The binder, a nanobody, covered a surface made of strands, their neighbouring loops and a few helical residues on an integron-associated effector binding protein domain-containing protein from Fulvivirgaceae. All structures and outcomes here were computed by a structural model and remain unverified predictions.

Target sequence: MEKITVQTPIQLVAKQVKTFPAGIGETFDHLANVLPHSMSRAYYGISWMEGEDIIYYAAAQQQHSEEIDQFALEPWTIESGDYLSITVLNWRSKTDSIKDVFHDLMQDKRIDDTKPCVEWYVSDYKMLCMIKLRDQ

Starting nanobody: QVQLQESGGGLVQAGGSLRLSCAASGSISNIIAVGWYRQAPGKQRELLASILSNGPPLYADSVKDRFTISRDNAKNTVYLQINSLKPEDTAVYYCNSPVRRGSLSSEEYWGQGTQVTVSS

Computed backbone of the complex, before any changes:
């Protein structure tokens, strides 16, 4: 577990994976296919609980404000501040274990449990599972 | 293919500063981010800072008050300003970049490293 700081907010464009847990890869592929300059964007997963349901959004960095309406996407902001993170190596072969990684993060008393789970897909090999820390 | 070349390391007294450079060349249009790492003898390589191609920097908590990452797009170069140096900052400093190869597919490239030595 490592603390990291996001210096300023990260603006995203997002699409809900309504078939969650199915359809995650297809939704990221959709984003990469429709967004211009998709090869220079970072990609994220954003999720939280509503009742017993998991809400999941596939997201990419926003480059222009028009993209929300132009591509029928939703805005999302990764807040600035301190995050508790776990790095997952070789994540493509371990996708079922990601929920267990978030279970471990959620046991830490420093997390703000009102904030979403953030997945940062750094590369084919590495991704970060992150939850924002309380401001104290 | 992407090549990363670090420079700016050297010997410096405690309390001093250095500016490290990571120059990128080759097929650089698909670079997602540039990160700085260091590895001290007998220790694991650790992330210090990363800067997105079109987004903000991210810092490890241990260095966020002393280190600053910045980007000069005209020179395809990312800098790490390292201030208030301590003997425990002695390490080889590496830059790293994930480069997009397809939809959600990317590969990481590493430079050869630059030595920073902080004398007491």
């Amino acid at each position: 577990m490592e603390k990291i700081t996001v210096q300023t907010p990260i603006q995203l464009v997002a699409k809900q994976v309504k078939t969650f847990p199915a359809g995650i890869g297809e939704t990221f592929d959709h984003l990469a296919n429709v967004l211009p300059h998709s090869m220079s964007r970072a990609y994220y997963g954003i999720s939280w609980m509503e009742g017993e349901d998991i809400i999941y959004y596939a997201a990419a960095q926003q480059q222009h404000s028009e993209e929300i309406d132009q591509f029928a996407l939703e805005p999302w902001t990764i807040e600035s501040g301190d995050y508790l993170s776990i790095t997952v190596l070789n994540w493509r072969s371990k996708t079922d274990s990601i929920k267990d990684v978030f279970h471990d993060l959620m046991q830490d008393k420093r997390i703000d449990d009102t904030k979403p789970c953030v997945e940062w897909y750094v590369s084919d090999y590495k991704m970060l599972c992150m939850i924002k820390l309380r401001d104290q | 293919q992407v090549q990363l070349q670090e420079s700016g390391g050297g010997l410096v007294q405690a309390g001093g500063s250095l500016r490290l450079s990571c120059a990128a060349s080759g097929s650089i249009s698909n670079i997602i981010a540039v990160g700085w790492y260091r590895q001290a003898p007998g220790k694991q390589r650790e992330l210090l800072a990363s800067i997105l191609s079109n987004g903000p920097p991210l810092y490890a908590d241990s260095v966020k008050d002393r280190f600053t990452i910045s980007r000069d797009n005209a020179k395809n170069t990312v800098y790490l300003q390292i201030n208030s140096l301590k003997p425990e900052d002695t390490a080889v400093y590496y830059c790293n970049s994930p480069v997009r190869r397809g939809s959600l597919s990317s590969e990481e490239y590493w430079g050869q490293g630059t030595q920073v030595t902080v004398s007491s």

Residues are numbered sequentially along each chain, not by an antibody scheme. Each round was compared with the reference, the best design up to that point.

## Round 1: positions 31 and 100

Glutamate in place of both Ile31 and Arg100 was a predicted regression from the reference. No reliable pose emerged. CDR1's Ile31 had only grazed the target, whereas CDR3's Arg100 had rested against target Met39 and Tyr43 and hydrogen-bonded to the Arg41 backbone, making its charge reversal the likelier cause.

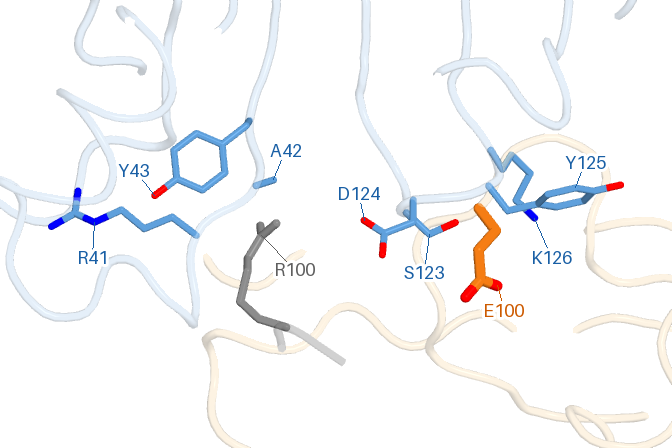
Glutamate in place of Arg100, overlaid on the earlier pose near target Arg41 and Tyr43, with the old side chain gray, the new orange and target residues blue. Here and below, any dashes link polar atoms that lie close in one sampled model; the text follows the consensus of the predictions, so the two can differ.

## Round 2: position 104

The variant with phenylalanine in place of Leu104 was predicted to bind less tightly than the reference. This CDR3 leucine had nestled against target Phe28 and Tyr43. The variant's placement was uncertain, perhaps because a rigid ring fitted poorly there.

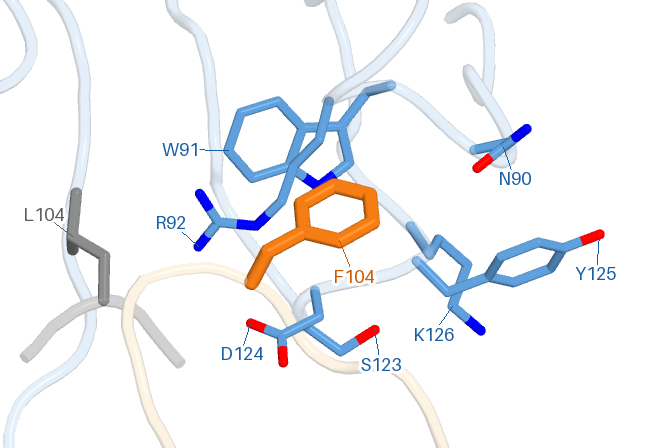
Phenylalanine in place of Leu104, overlaid on the earlier pose near target Trp91 and Arg92.

## Round 3: position 106

Alanine in place of Ser106 greatly strengthened the modelled interaction and was carried forward. Serine had bonded to target Asp124 through its own backbone. Alanine kept that link, added a backbone-to-backbone hydrogen bond and touched target Ser123. Shedding the hydroxyl probably let CDR3 settle closer, and binder Leu104 now also reached target Trp91.

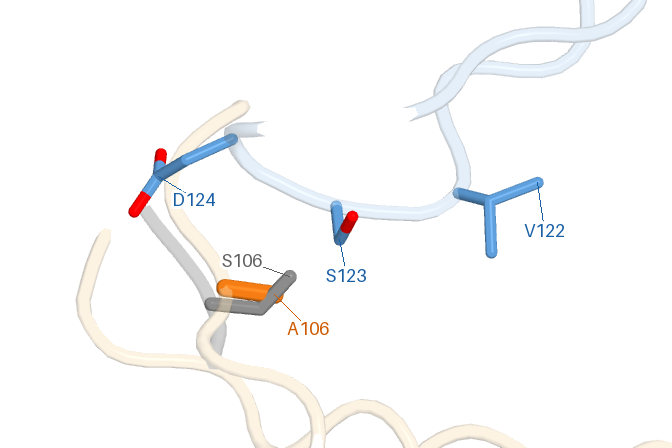
Alanine in place of Ser106, beside target Val122, Ser123 and Asp124.

## Round 4: position 32

The predicted outcome for phenylalanine in place of Ile32 was a large loss against the reference. The CDR1 isoleucine had lain against target Ala42. The variant had no dependable pose, so contacts could not explain the result.

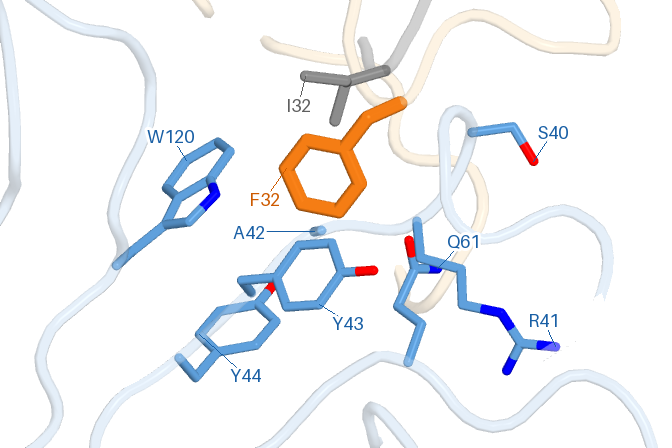
Phenylalanine in place of Ile32, overlaid on the earlier pose near target Ser40, Arg41 and Ala42.

## Round 5: position 104

Glutamate in place of Leu104 was a severe computed regression. Leucine had sat among target Phe28, Tyr43, Trp91 and Tyr121. Burying a carboxylate among those rings would probably be costly, and the model could not place the variant confidently.

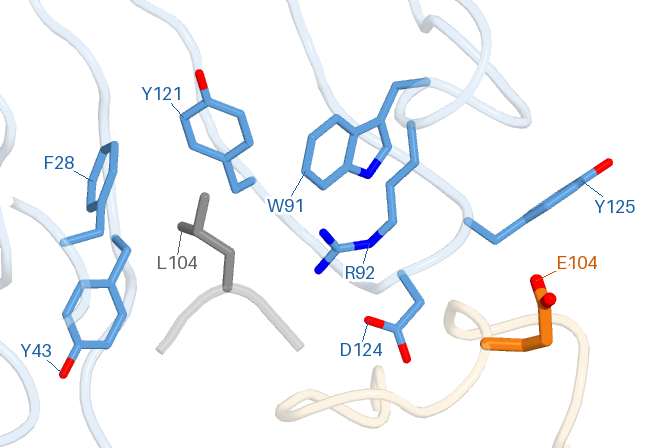
Glutamate in place of Leu104, overlaid on the earlier pose near target Phe28, Tyr43, Trp91 and Tyr121.

## Round 6: positions 52 and 102

With phenylalanine in place of Leu52 and serine in place of Gly102, the nanobody was expected to bind far less tightly. CDR2's Leu52 had contacted target Ile10 and Trp120, while CDR3's Gly102 had only brushed target Met39. The pose was unreliable, and neither replacement could be singled out.

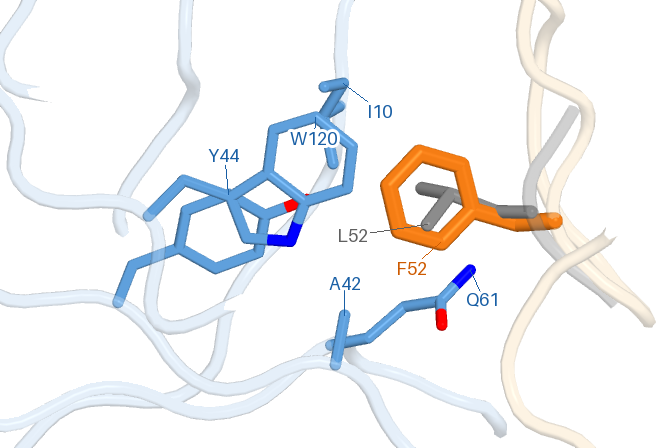
Phenylalanine in place of Leu52, near target Ile10 and Trp120.

## Round 7: positions 52, 57, 59 and 103

Phenylalanine in place of Leu52, threonine in place of Pro57, valine in place of Tyr59 and glycine in place of Ser103 together strengthened the predicted interaction, giving a new reference.

Phe52 kept leucine's partners and added target Ala42 and Tyr44. Thr57 and Val59 preserved CDR2's backbone pairing with target Gln7 and Thr5. Threonine also hydrogen-bonded to Gln7, and valine leaned against it. Gly103 gave up serine's contacts with target Phe28 and Asp29. Credit could not be divided, but Phe52 was evidently tolerable in this company.

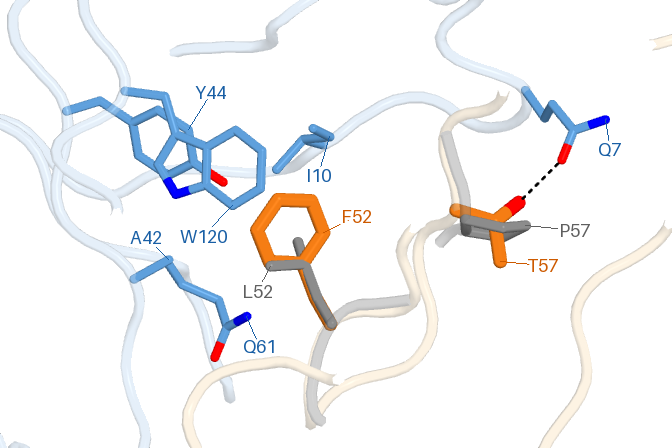
Phenylalanine in place of Leu52 and threonine in place of Pro57, with target Gln7, Ile10, Tyr44 and Trp120.

## Round 8: positions 52, 57, 98 and 108

The computed outcome for serine in place of Phe52, arginine in place of Thr57, and leucine in place of both Pro98 and Glu108 was a heavy loss. No trustworthy pose remained. Serine removed a well-packed ring, and Leu108 could not reproduce glutamate's salt bridge with target Lys126. Disturbing Thr57 at target Gln7 or Pro98 at target Val122 may also have contributed.

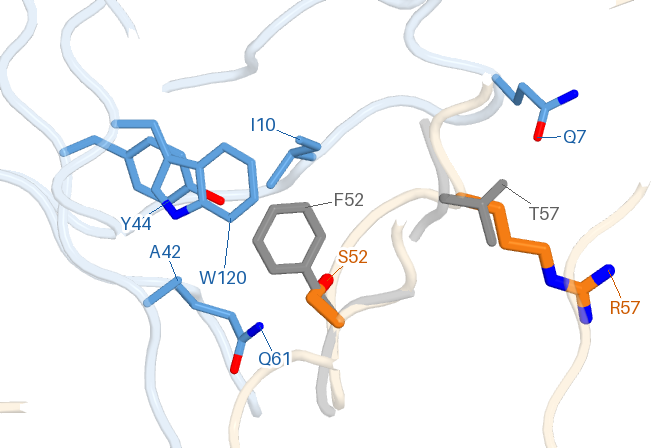
Serine in place of Phe52 and arginine in place of Thr57, overlaid on the earlier pose near target Gln7, Ile10 and Trp120.

## Round 9: positions 104 and 105

Tyrosine in place of both Leu104 and Ser105 was a large predicted step backward. Tyr104 lay against target Asp29, abandoning leucine's contacts with Phe28, Ala32 and Tyr43. Tyr105 touched target Arg92 and Asp124 but lacked serine's hydrogen bond to the latter. Both rings may have been too bulky.

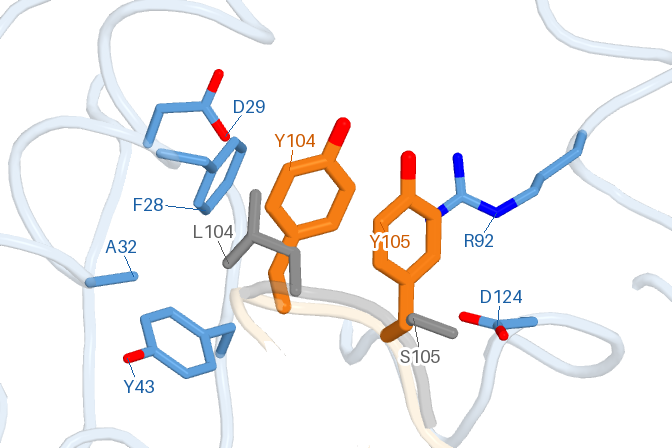
Tyrosine in place of Leu104 and Ser105, with target Phe28, Asp29, Tyr43, Arg92 and Asp124.

## Round 10: positions 32 and 52

The variant with phenylalanine in place of Ile32 and leucine in place of Phe52 was predicted to bind more tightly, and became the reference. Phe32 extended isoleucine's contact with target Ala42 to Ser40 and Arg41. Leu52 released target Ala42 and Tyr44, kept Ile10 and Trp120, and touched Gln61.

The same Phe32 and Leu52 pair had fared badly in round 4. Only Thr57, Val59 and Gly103 distinguished the two variants, so the ring's value apparently depended on one or more of them.

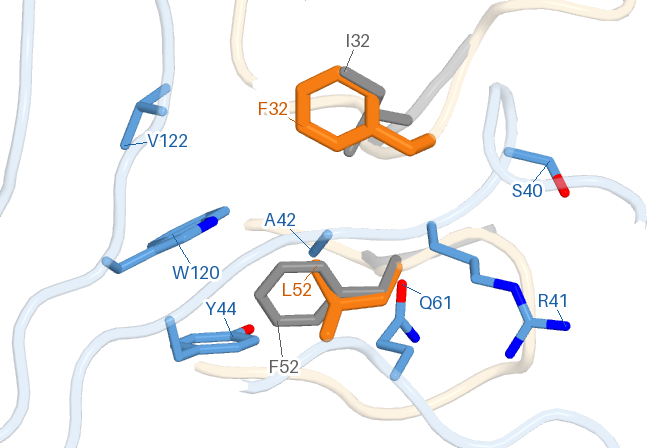
Leucine in place of Phe52 and phenylalanine in place of Ile32, with target Ser40, Arg41, Ala42, Gln61 and Trp120.

## Round 11: positions 102 and 104

Histidine in place of Gly102 with proline in place of Leu104 weakened the modelled interaction. Histidine, like glycine, scarcely met target Met39. Proline retained target Phe28 and Tyr43 but lost Tyr121, suggesting that it filled the aromatic patch less fully.

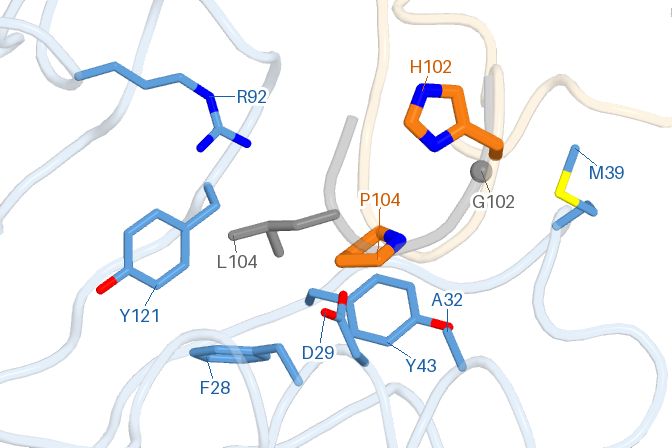
Proline in place of Leu104 and histidine in place of Gly102, with target Phe28, Met39, Tyr43 and Tyr121.

## Round 12: positions 55, 59, 98 and 102

Asparagine in place of Gly55, lysine in place of Val59, phenylalanine in place of Pro98 and alanine in place of Gly102 produced a large predicted loss. Lys59 kept valine's contacts, Phe98 added target Ser123, and the former glycine positions remained peripheral. Elsewhere, hydrogen bonds vanished from binder Tyr37 to target Lys126 and from binder Thr57 to target Gln7 and Thr8, possibly because the loops shifted.

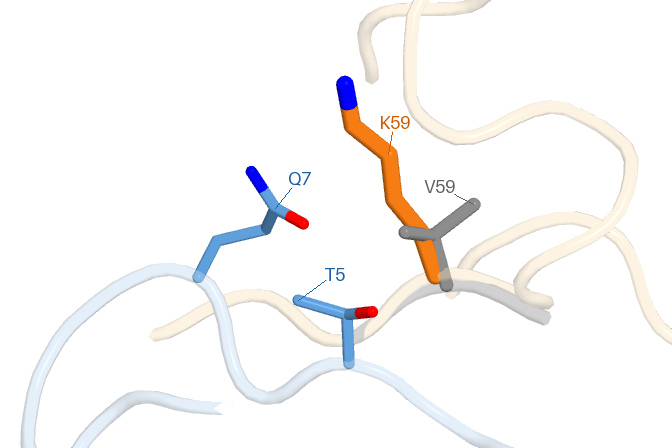
Lysine in place of Val59, beside target Thr5 and Gln7.

## Round 13: positions 100 and 104

Phenylalanine in place of Arg100 with asparagine in place of Leu104 was a major computed regression. Phe100 still met target Tyr43 and paired with the Met39 backbone, but lost the bond to Arg41. Polar Asn104 made only a backbone hydrogen bond to target Arg92, and the loss of leucine's aromatic contacts probably mattered.

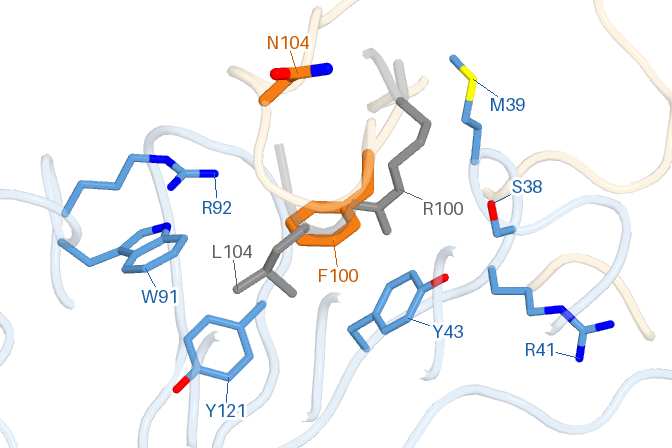
Phenylalanine in place of Arg100 and asparagine in place of Leu104, with target Met39, Arg41, Tyr43 and Arg92.

## Round 14: position 56

With leucine in place of Pro56, the nanobody was expected to bind much less tightly. Both residues touched target Ile10, but hydrogen bonds from binder Asn54 to target Gln62 and from binder Thr57 to target Thr8 disappeared. Proline's rigidity had probably held CDR2 in shape.

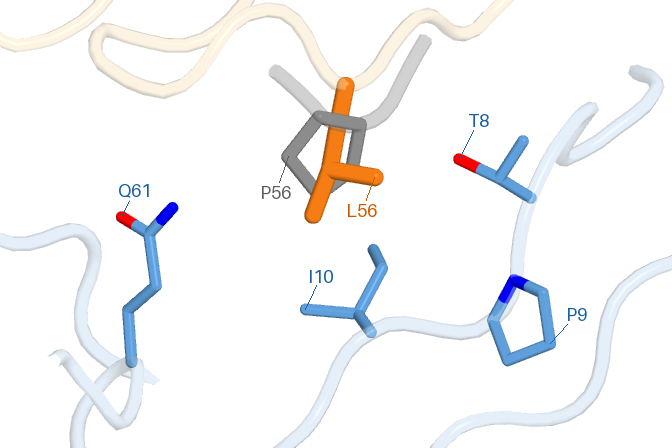
Leucine in place of Pro56, with target Thr8, Pro9, Ile10 and Gln61.

## Round 15: position 100

Asparagine in place of Arg100 weakened the predicted interaction. It bonded to the backbone of target Met39 and Arg41 but no longer reached Tyr43. Binder Arg101 gained a salt bridge with target Asp124, which apparently did not compensate for the shorter side chain.

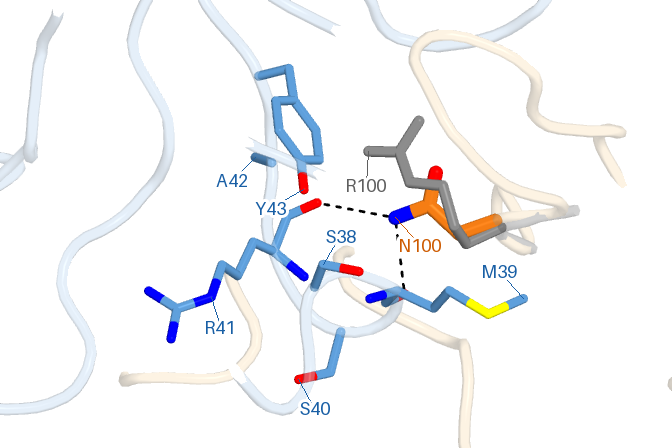
Asparagine in place of Arg100, with target Met39, Arg41 and Tyr43.

## Round 16: position 29

The predicted outcome for threonine in place of Ser29 was a wash, and the reference stayed. Both CDR1 residues merely grazed target Ser40, leaving the extra methyl little to contact.

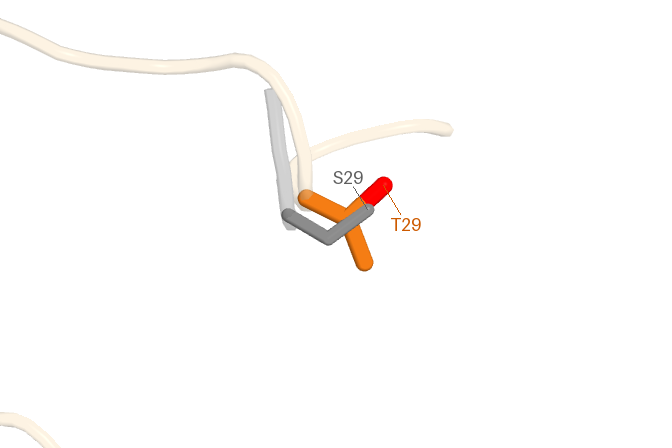
Threonine in place of Ser29, with no target residue close enough to draw.

## The final design

The round 10 design was the best overall, with a confidently modelled interface and a large predicted gain over the start. It carried five replacements: Phe32, Thr57, Val59, Gly103 and Ala106.

Final nanobody: QVQLQESGGGLVQAGGSLRLSCAASGSISNIFAVGWYRQAPGKQRELLASILSNGPTLVADSVKDRFTISRDNAKNTVYLQINSLKPEDTAVYYCNSPVRRGGLSAEEYWGQGTQVTVSS

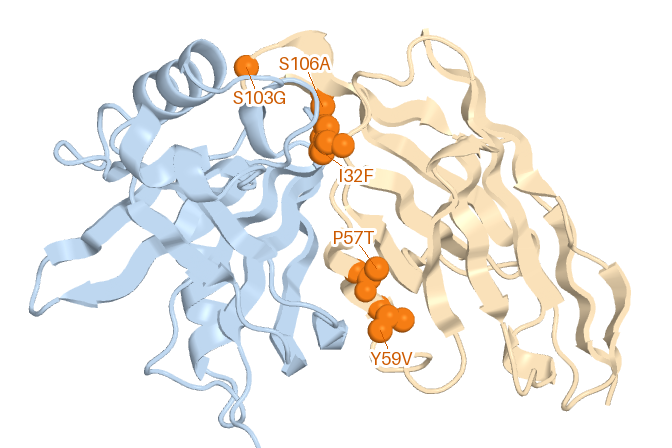
The final complex, with the target pale blue, the binder pale orange and side chains that differ from the start as orange spheres.

## What the target wanted

In CDR3, the predictions favored small Ala106 against target Ser123 and Asp124, the only gain traced to a single replacement. They favored aliphatic Leu104 among target Phe28, Tyr43 and Tyr121, and the long Arg100 spanning target Met39, Arg41 and Tyr43. Binder Ser105 and Glu108 supplied polar links to target Asp124 and Lys126.

In CDR2, they favored a hydrophobic residue at 52 against target Ile10 and Trp120, rigid Pro56, and backbone pairing with target Thr5 and Gln7. CDR1's Phe32 suited target Ser40 through Ala42, but only alongside the Thr57, Val59 and Gly103 set.

The changes to avoid, on these predictions, were charge or aromatic bulk at binder position 104, a shorter side chain at 100 and the loss of proline at 56. Every variant replacing Gly102 also ranked lower, though that change was never tested alone.